The surface this antibody Fv covers on the DUF2513 domain-containing protein from Helicobacter sp. 12S02634-8 has two parts: a helix and the glycine-rich loop after it, held mainly by the heavy chain, and a lysine-bearing loop under the light chain. All structures and binding outcomes here come from computation, with no experiments behind them.

Target: MEKEMKNIELFDRYTGLIFTELLEEFPLKKWIHIESFTKIPLVNELEHPYENKIFIGTLQWLAEEGYIKMKTPNHYGAECILTGKALALLKSKPKSIQENGKSYGEMLIEMSKIAGGEGFNAVVNAILSKIL

Starting design: VH: EVQLQQSGPELVQPGASVKISCKTSGYTSTDIIFHWVKQSHGKSLEWIGGIALKSGLASYKQSFKDKATLTVDKSSSTAYMELNSLTSEDSAVYYCATNQLDYWGQGTLVTVSA VL: DILLTQSPAILSVSPGERVSFSCRASQSIGTRLHWFQQRINGSPRLLIEYATTRASGIPSRFSGSGSGTDFTLTINSVESEDIADYYCQQVDVPGRTFGSGTKLEIK

Structure prediction before any mutation:
């Protein structure tokens, strides 16, 4: 199917970025600043544009589905930490030995440094397929 | 004092392959991302892909997935790019760069003889 | 792929003048845009990260602005060493596309 749904594409990318950031700090709690991730400033310093709204929705969904714990949310962000469910997933390894024995979390961290490449999205899609 | 040194110019025949190198010095961390960029004569820049030194994991622009192969040698902090099935359209200067594209090599001229 | 259109192709100005370079993206990219300088026979040099942040060692006469689809690089007082080609690049989204470039000439 060639349908490119911008909201799902943004959700996938933001899920990967959130997991990467929280994994690098685990077990320390991390303030997730919305604008730092989306690179989109507030409209008239008050209103979140579309991409930021999707980022907020992604955080809320991940918390509701049990992948992160969120504390003290405000207009600019929230204090977050990975749950055990998310950590177990990110520590798991793909079946293929061609991945050099790296966990999903390790691959996310490495691929985030080549951000904009198709490799990051491929790892995120593999992670999301295991969530379902 | 970060420096990136690329291998020298290449003159090759159509259909051949070429492998060019990019060696870093001056980094204190092994968390280095190498990027490769093509610049045809008098034209803009094209990002080819990148590779993490530590893991060897690579990511490519879709248009270069079948043209380029990126590898690294961790012991020498060197990245390699192999270009296959060369045509005249592959004649260009090829740059390596690191991390946020803040350090660049001097470029490697690849000329595919007509 | 996201297309970056730079205009004009050539800018000619006198030393000390203010000059602005335009880069337009085919779809919104937020602030995910970098600017590069390439002097003749030189390698590219990172000038501006994420639309507005000067890279390390870049003179304060360089500044960037914009978000979404329209971006501007500005040199507030052009010097002879600024003779170069200037490129924008979208980053962190698929493609990592560079613009077509604008050549700066000093009269």
């Amino acid at each position: 199917m060639e349908k490119e749904m911008k909201n799902i594409e943004l959700f996938d990318r933001y899920t990967g970025l959130i997991f990467t950031e929280l994994l690098e700090e685990f077990p320390l709690k991390k303030w997730i600043h919305i604008e730092s991730f989306t690179k989109i400033p507030l409209v008239n310093e008050l209103e979140h544009p579309y991409e930021n709204k999707i980022f907020i929705g992604t955080l809320q969904w991940l918390a509701e589905e049990g992948y992160i714990k969120m504390k003290t949310p405000n207009h600019y962000g929230a204090e977050c930490i990975l749950t055990g469910k998310a950590l177990a997933l990110l520590k798991s390894k793909p079946k293929s030995i061609q991945e050099n024995g790296k966990s999903y979390g390790e691959m996310l961290i490495e691929m985030s440094k080549i951000a904009g490449g198709e490799g990051f999205n491929a790892v995120v899609n593999a992670i999301l397929s295991k969530i379902l | 004092e970060v420096q990136l040194q690329q291998s020298g110019p290449e003159l090759v025949q159509p259909g051949a392959s070429v492998k060019i190198s990019c060696k870093t010095s001056g980094y204190t961390s092994t968390d280095i991302i190498f990027h490769w960029v093509k610049q045809s004569h008098g034209k803009s820049l094209e990002w080819i892909g990148g590779i993490a030194l530590k893991s060897g994991l690579a990511s490519y622009k879709q248009s270069f997935k079948d043209k380029a192969t990126l590898t690294v040698d961790k012991s020498s902090s060197t990245a390699y790019m192999e270009l296959n099935s060369l045509t005249s359209e592959d004649s260009a200067v090829y740059y390596c760069a690191t991390n946020q594209l803040d350090y660049w090599g001097q470029g490697t001229l690849v000329t595919v003889s007509a | 792929d996201i297309l970056l259109t730079q205009s004009p192709a050539i800018l000619s100005v006198s030393p000390g003048e203010r000059v602005s370079f335009s880069c337009r993206a085919s779809q919104s990219i937020g602030t995910r845009l970098h600017w590069f300088q390439q002097r003749i026979n030189g390698s590219p040099r990172l000038l501006i990260e994420y639309a507005t942040t000067r890279a390390s060692g870049i003179p304060s006469r360089f500044s960037g602005s914009g978000s979404g689809t329209d971006f501007t690089l500005t040199i507030n007082s052009v010097e002879s060493e600024d003779i170069a080609d200037y490129y924008c690049q979208q980053v962190d989204v698929p493609g990592r596309t560079f613009g077509s470039g604008t050549k700066l000439e000093i009269k």

Binder residues carry H: or L:, and target residues have no prefix. Numbering is sequential along each chain, rather than by an antibody scheme. The starting design is the first running best.

## Variant 1: H:A58->S

H:A58, in CDR-H2, only grazes M111. Given H:A58->S, the variant is expected to fall short of the running best in binding the target. The complex has no reliable pose, and so faint an original contact does not explain why.

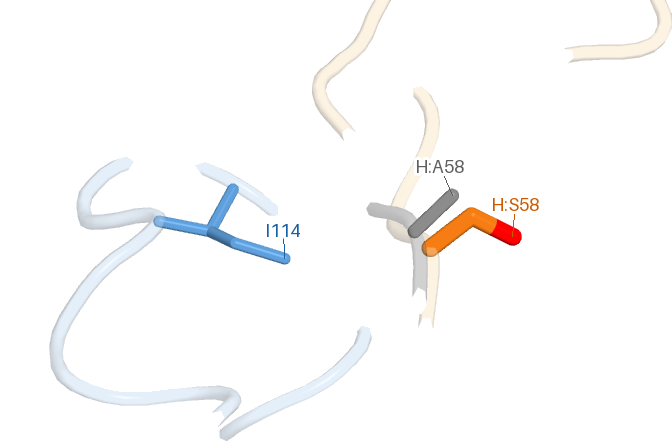
H:A58->S near I114, with the old side chain gray, the new one orange and target residues blue, as in all the close-ups. Here and below, any dashes link polar atoms that lie close in one sampled model; only those that persist from model to model count as bonds in the text.

## Variant 2: H:G50->V

H:G50, also in CDR-H2, sits at the edge of contact with I114. Swap in valine and the design ends up a weaker predicted binder. Its placement becomes uncertain, perhaps because a branched side chain takes space that I114 needs.

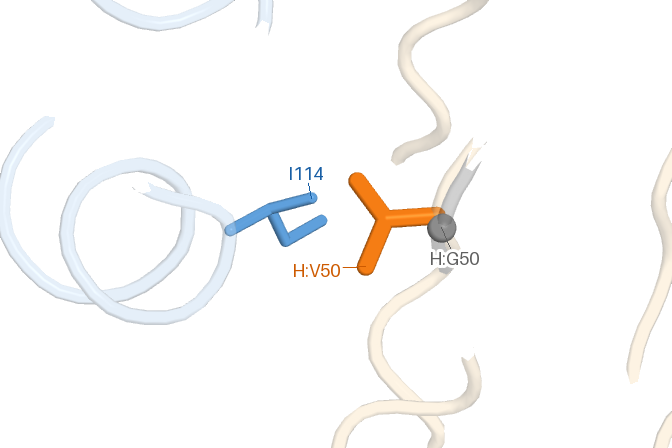
H:G50->V beside I114, with the variant laid onto the earlier pose.

## Variant 3: L:T31->E

L:T31, in CDR-L1, rests against K39 and hydrogen bonds to its backbone, partly through its own main chain. As a result of L:T31->E, predicted affinity decreases. No dependable pose emerges. Glutamate could in principle pair with the lysine, but that apparently does not replace threonine's short-range fit.

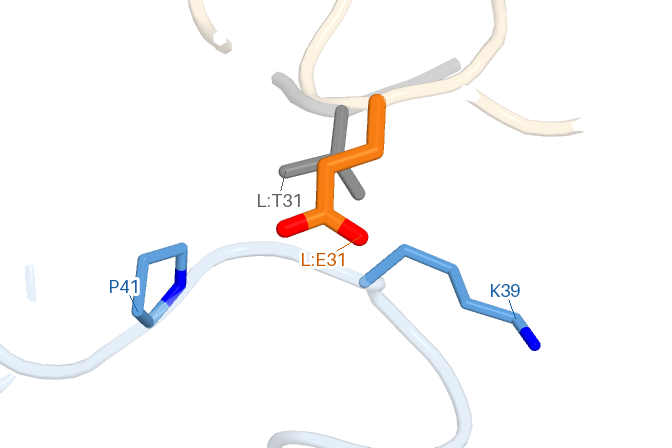
L:T31->E with K39 and P41.

## Variant 4: H:L57->F

H:L57, in CDR-H2, lies against M107 and M111 on the helix. Against the target, the H:L57->F variant is predicted to perform worse than the running best. The binding geometry is unresolved. Both side chains are hydrophobic, so the likely problem is shape: a rigid ring may not settle where leucine does.

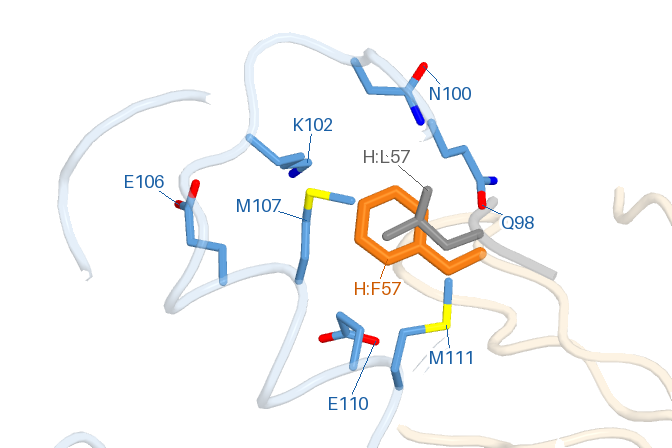
H:L57->F among Q98, N100, K102, E106, M107, E110 and M111.

## Variant 5: H:S59->Y

H:S59, in CDR-H2, touches I114 and hydrogen bonds to the backbone of E118 and G119. Given H:S59->Y, modelled binding falls short of the running best. The Fv finds no convincing placement. Tyrosine keeps a hydroxyl, but probably holds it too far out to reach the same backbone atoms.

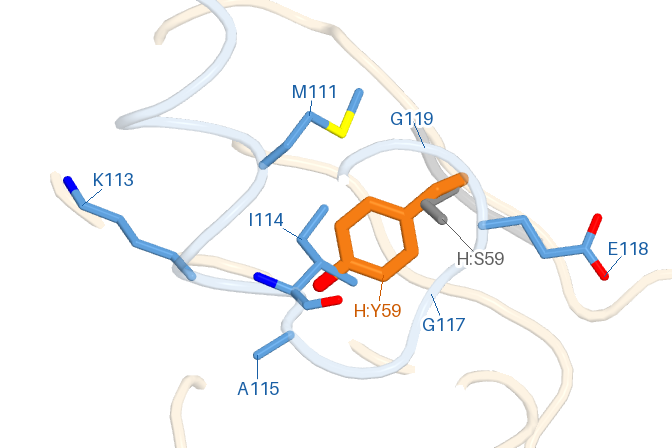
H:S59->Y laid onto the earlier pose, with M111, K113, I114, A115, G117, E118 and G119.

## Variant 6: H:I33->V

H:I33, in CDR-H1, nestles against K113 and I114. Swap in valine and the expected result is a weaker binder. The pose is no longer trustworthy. Valine is just one carbon smaller, which suggests that this contact needs isoleucine's full nonpolar reach.

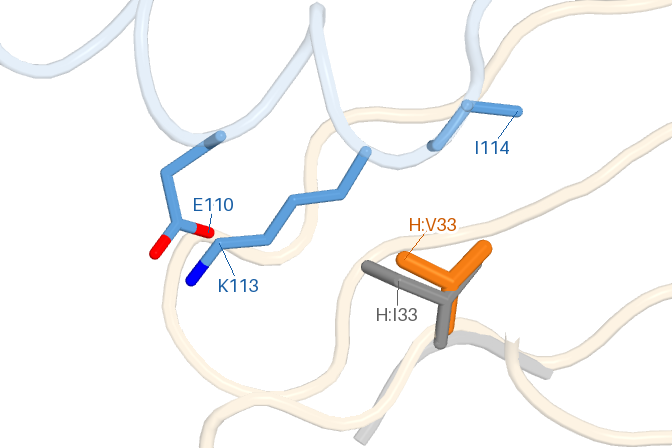
H:I33->V laid onto the earlier pose, with E110, K113 and I114.

## Variant 7: L:D92->S

L:D92, in CDR-L3, makes only glancing contact with R13, A115 and G116. As a result of L:D92->S, computed affinity decreases. The complex is poorly defined. Losing a negative charge near R13 may matter, though the contacts are too light to establish that.

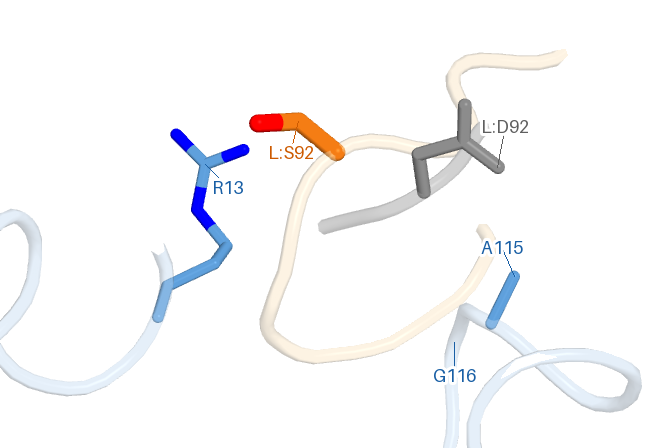
L:D92->S with R13, A115 and G116.

## Variant 8: H:I33->Q

This change returns to the isoleucine lying against K113 and I114. The H:I33->Q variant is modelled to perform worse against the target than the running best. It yields no credible pose. Glutamine has length but is polar, while valine is nonpolar but short, so the site seems to want both size and hydrophobicity.

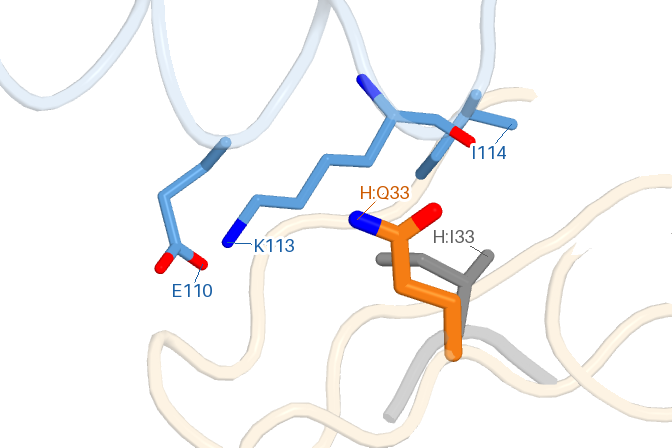
H:I33->Q laid onto the earlier pose, with E110, K113 and I114.

## Variant 9: H:S55->K

H:S55, in CDR-H2, hydrogen bonds to E110. Given H:S55->K, the variant is expected to bind less well than the running best. Its position on the target is uncertain. Despite the complementary charge, lysine may be too long to replace a close hydroxyl contact.

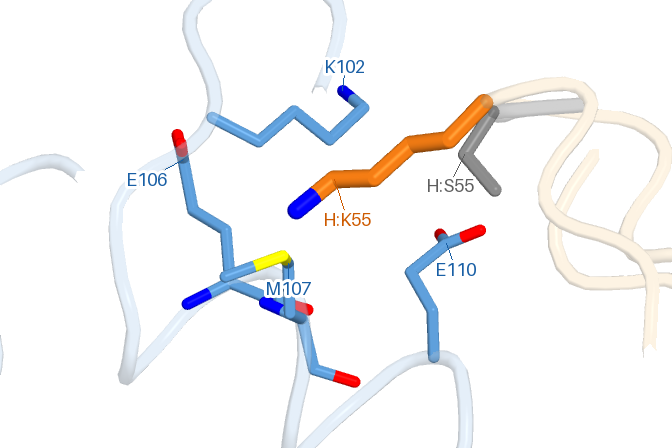
H:S55->K laid onto the earlier pose, with K102, E106, M107 and E110.

## Variant 10: H:S55->E

The same serine, partner to E110, now becomes an acid. Swap in H:S55->E and the design comes out a weaker predicted binder. Again no pose is secure. Repulsion from E110 could contribute, but since both charges lose, the simpler inference is that a small hydrogen-bond donor fits best.

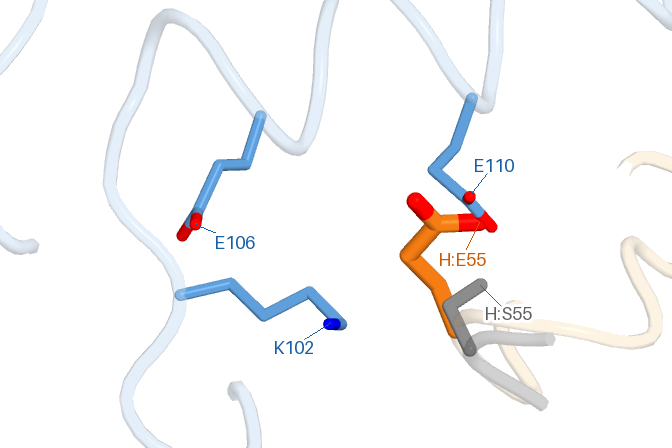
H:S55->E laid onto the earlier pose, with K102, E106 and E110.

## Variant 11: L:P94->F

L:P94, in CDR-L3, just brushes G116 and N121. As a result of L:P94->F, predicted affinity increases sharply, and this variant becomes the running best.

The phenylalanine lies against R13 and N121. Nearby, L:D92 gains a salt bridge with R13 and a main-chain hydrogen bond with G116. H:L57 trades M111 for E110, and L:R32 loses its salt bridge with E51. The ring probably covers surface that proline leaves open, and removing proline's backbone constraint may also help the loop meet G116.

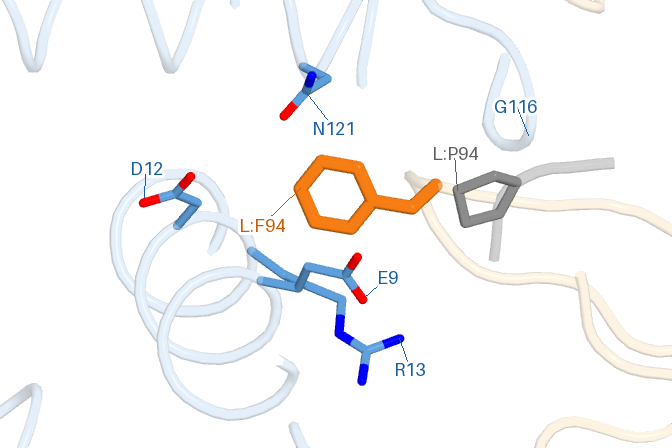
L:P94->F with E9, D12, R13, G116 and N121.

## Variant 12: L:G95->R

L:G95, next to the new phenylalanine, has only marginal contact with G116. Against the target, the L:G95->R variant is predicted to perform far worse than the running best. No reliable arrangement is found. Arginine may crowd the target's loop, or CDR-L3 may need glycine's flexibility to turn here.

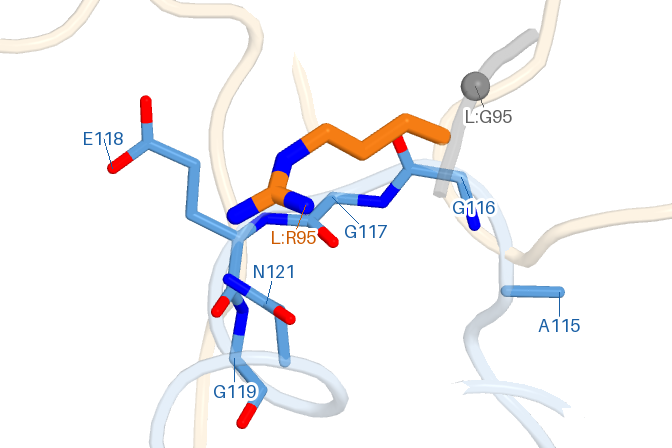
L:G95->R laid onto the earlier pose, with A115, G116, G117, E118, G119 and N121.

## Variant 13: H:H35->V

In the running best, H:H35 of CDR-H1 presses against I114. Given H:H35->V, the variant is expected to fall far short in binding the target.

Valine makes no consistent target contact. H:W47 also loses I114, and L:R96 loses its hydrogen bonds to the backbone of I114 and A115. New hydrogen bonds, from the H:A58 backbone to Q98 and from H:N99 to the K113 backbone, do not compensate. Histidine appears to form one wall of the pocket around I114, and shrinking it may loosen the rest.

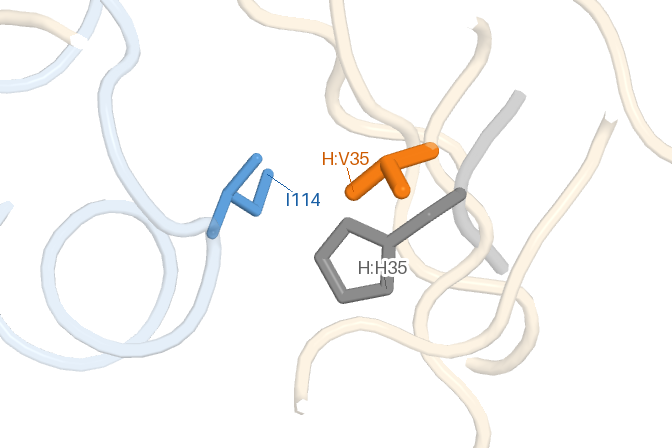
H:H35->V beside I114.

## Variant 14: H:G50->E

This change revisits the glycine bordering I114. Swap in glutamate and the design ends up a much weaker predicted binder. It has no well-defined pose. With valine also losing, lack of room is the likely common cause, and burying a charge could add to the cost.

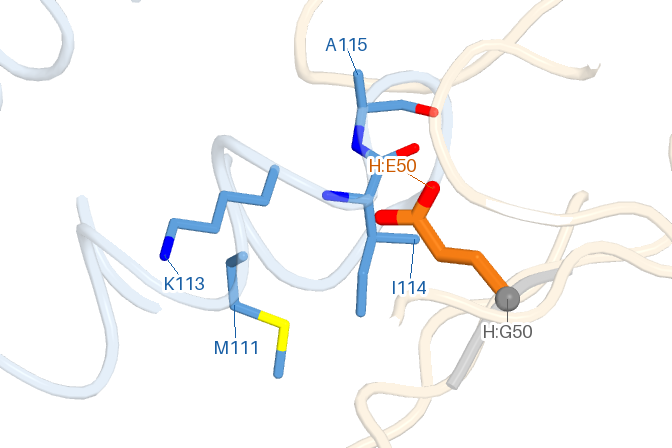
H:G50->E laid onto the earlier pose, with M111, K113, I114 and A115.

## Variant 15: L:G30->L

L:G30, in CDR-L1, skims K39 and I40. As a result of L:G30->L, computed affinity increases greatly, and the change joins L:P94->F in the running best.

Leucine settles against E35, K39 and P41. L:S28 gains a hydrogen bond to the K39 backbone, while L:T31 loses its main-chain bond there. L:R32 switches its hydrogen bond from the backbone of T38 to that of S36, and its like-charged neighbor is now K39 instead of R13. The gain plausibly comes from covering the proline ring and the carbon portions of the two charged side chains, although the loop's rearrangement may contribute.

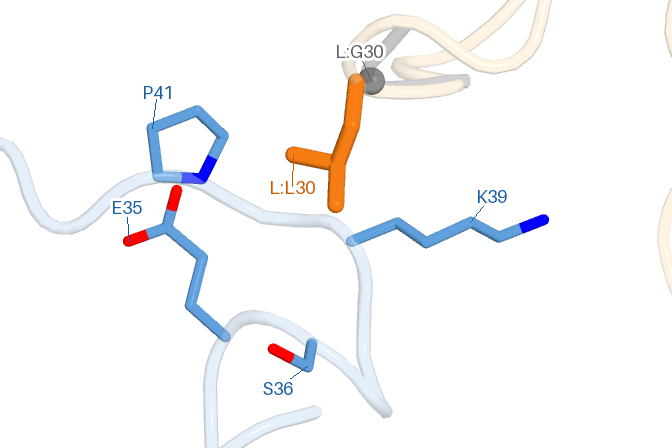
L:G30->L with E35, S36, K39 and P41, the old binder laid onto the new pose.

## The resulting design

The best design overall carries L:P94->F + L:G30->L. It is predicted to bind far better than the start, with a confidently modelled interface.

Final design: VH: EVQLQQSGPELVQPGASVKISCKTSGYTSTDIIFHWVKQSHGKSLEWIGGIALKSGLASYKQSFKDKATLTVDKSSSTAYMELNSLTSEDSAVYYCATNQLDYWGQGTLVTVSA VL: DILLTQSPAILSVSPGERVSFSCRASQSILTRLHWFQQRINGSPRLLIEYATTRASGIPSRFSGSGSGTDFTLTINSVESEDIADYYCQQVDVFGRTFGSGTKLEIK

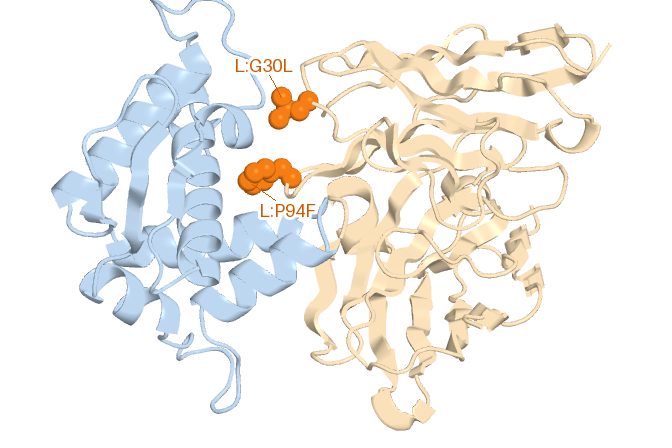
The whole final complex, with the target pale blue, the binder pale orange and the side chains that differ from the start as orange spheres.

## What this target wants

The predictions favor a snug pocket around I114, with isoleucine at H:33, histidine at H:35, tryptophan at H:47 and glycine leaving room at H:50. Alongside it, they favor leucine at H:57 against M107 and E110, and short hydroxyls at H:55 and H:59 for E110 and the E118 and G119 backbone.

In the final model, CDR-L3 grips the glycine-rich loop. L:D92 and L:V93 make main-chain hydrogen bonds with G116, L:R96 bonds to the backbone of I114 and A115, and L:D92 now forms its salt bridge with K39. Larger hydrophobic side chains are favored at two formerly light contacts: phenylalanine at L:94, finally covering R13, L17, F120 and N121, and leucine at L:30, over E35, K39 and P41.

A light contact does not guarantee spare room, however. The predictions disfavor bulk at H:50 and L:95, smaller or more polar replacements at H:33, valine at H:35, aromatic rings at H:57 and H:59, and serine at H:58 or L:92. They also disfavor long charged side chains at H:55 and L:31, even with an opposite charge close by.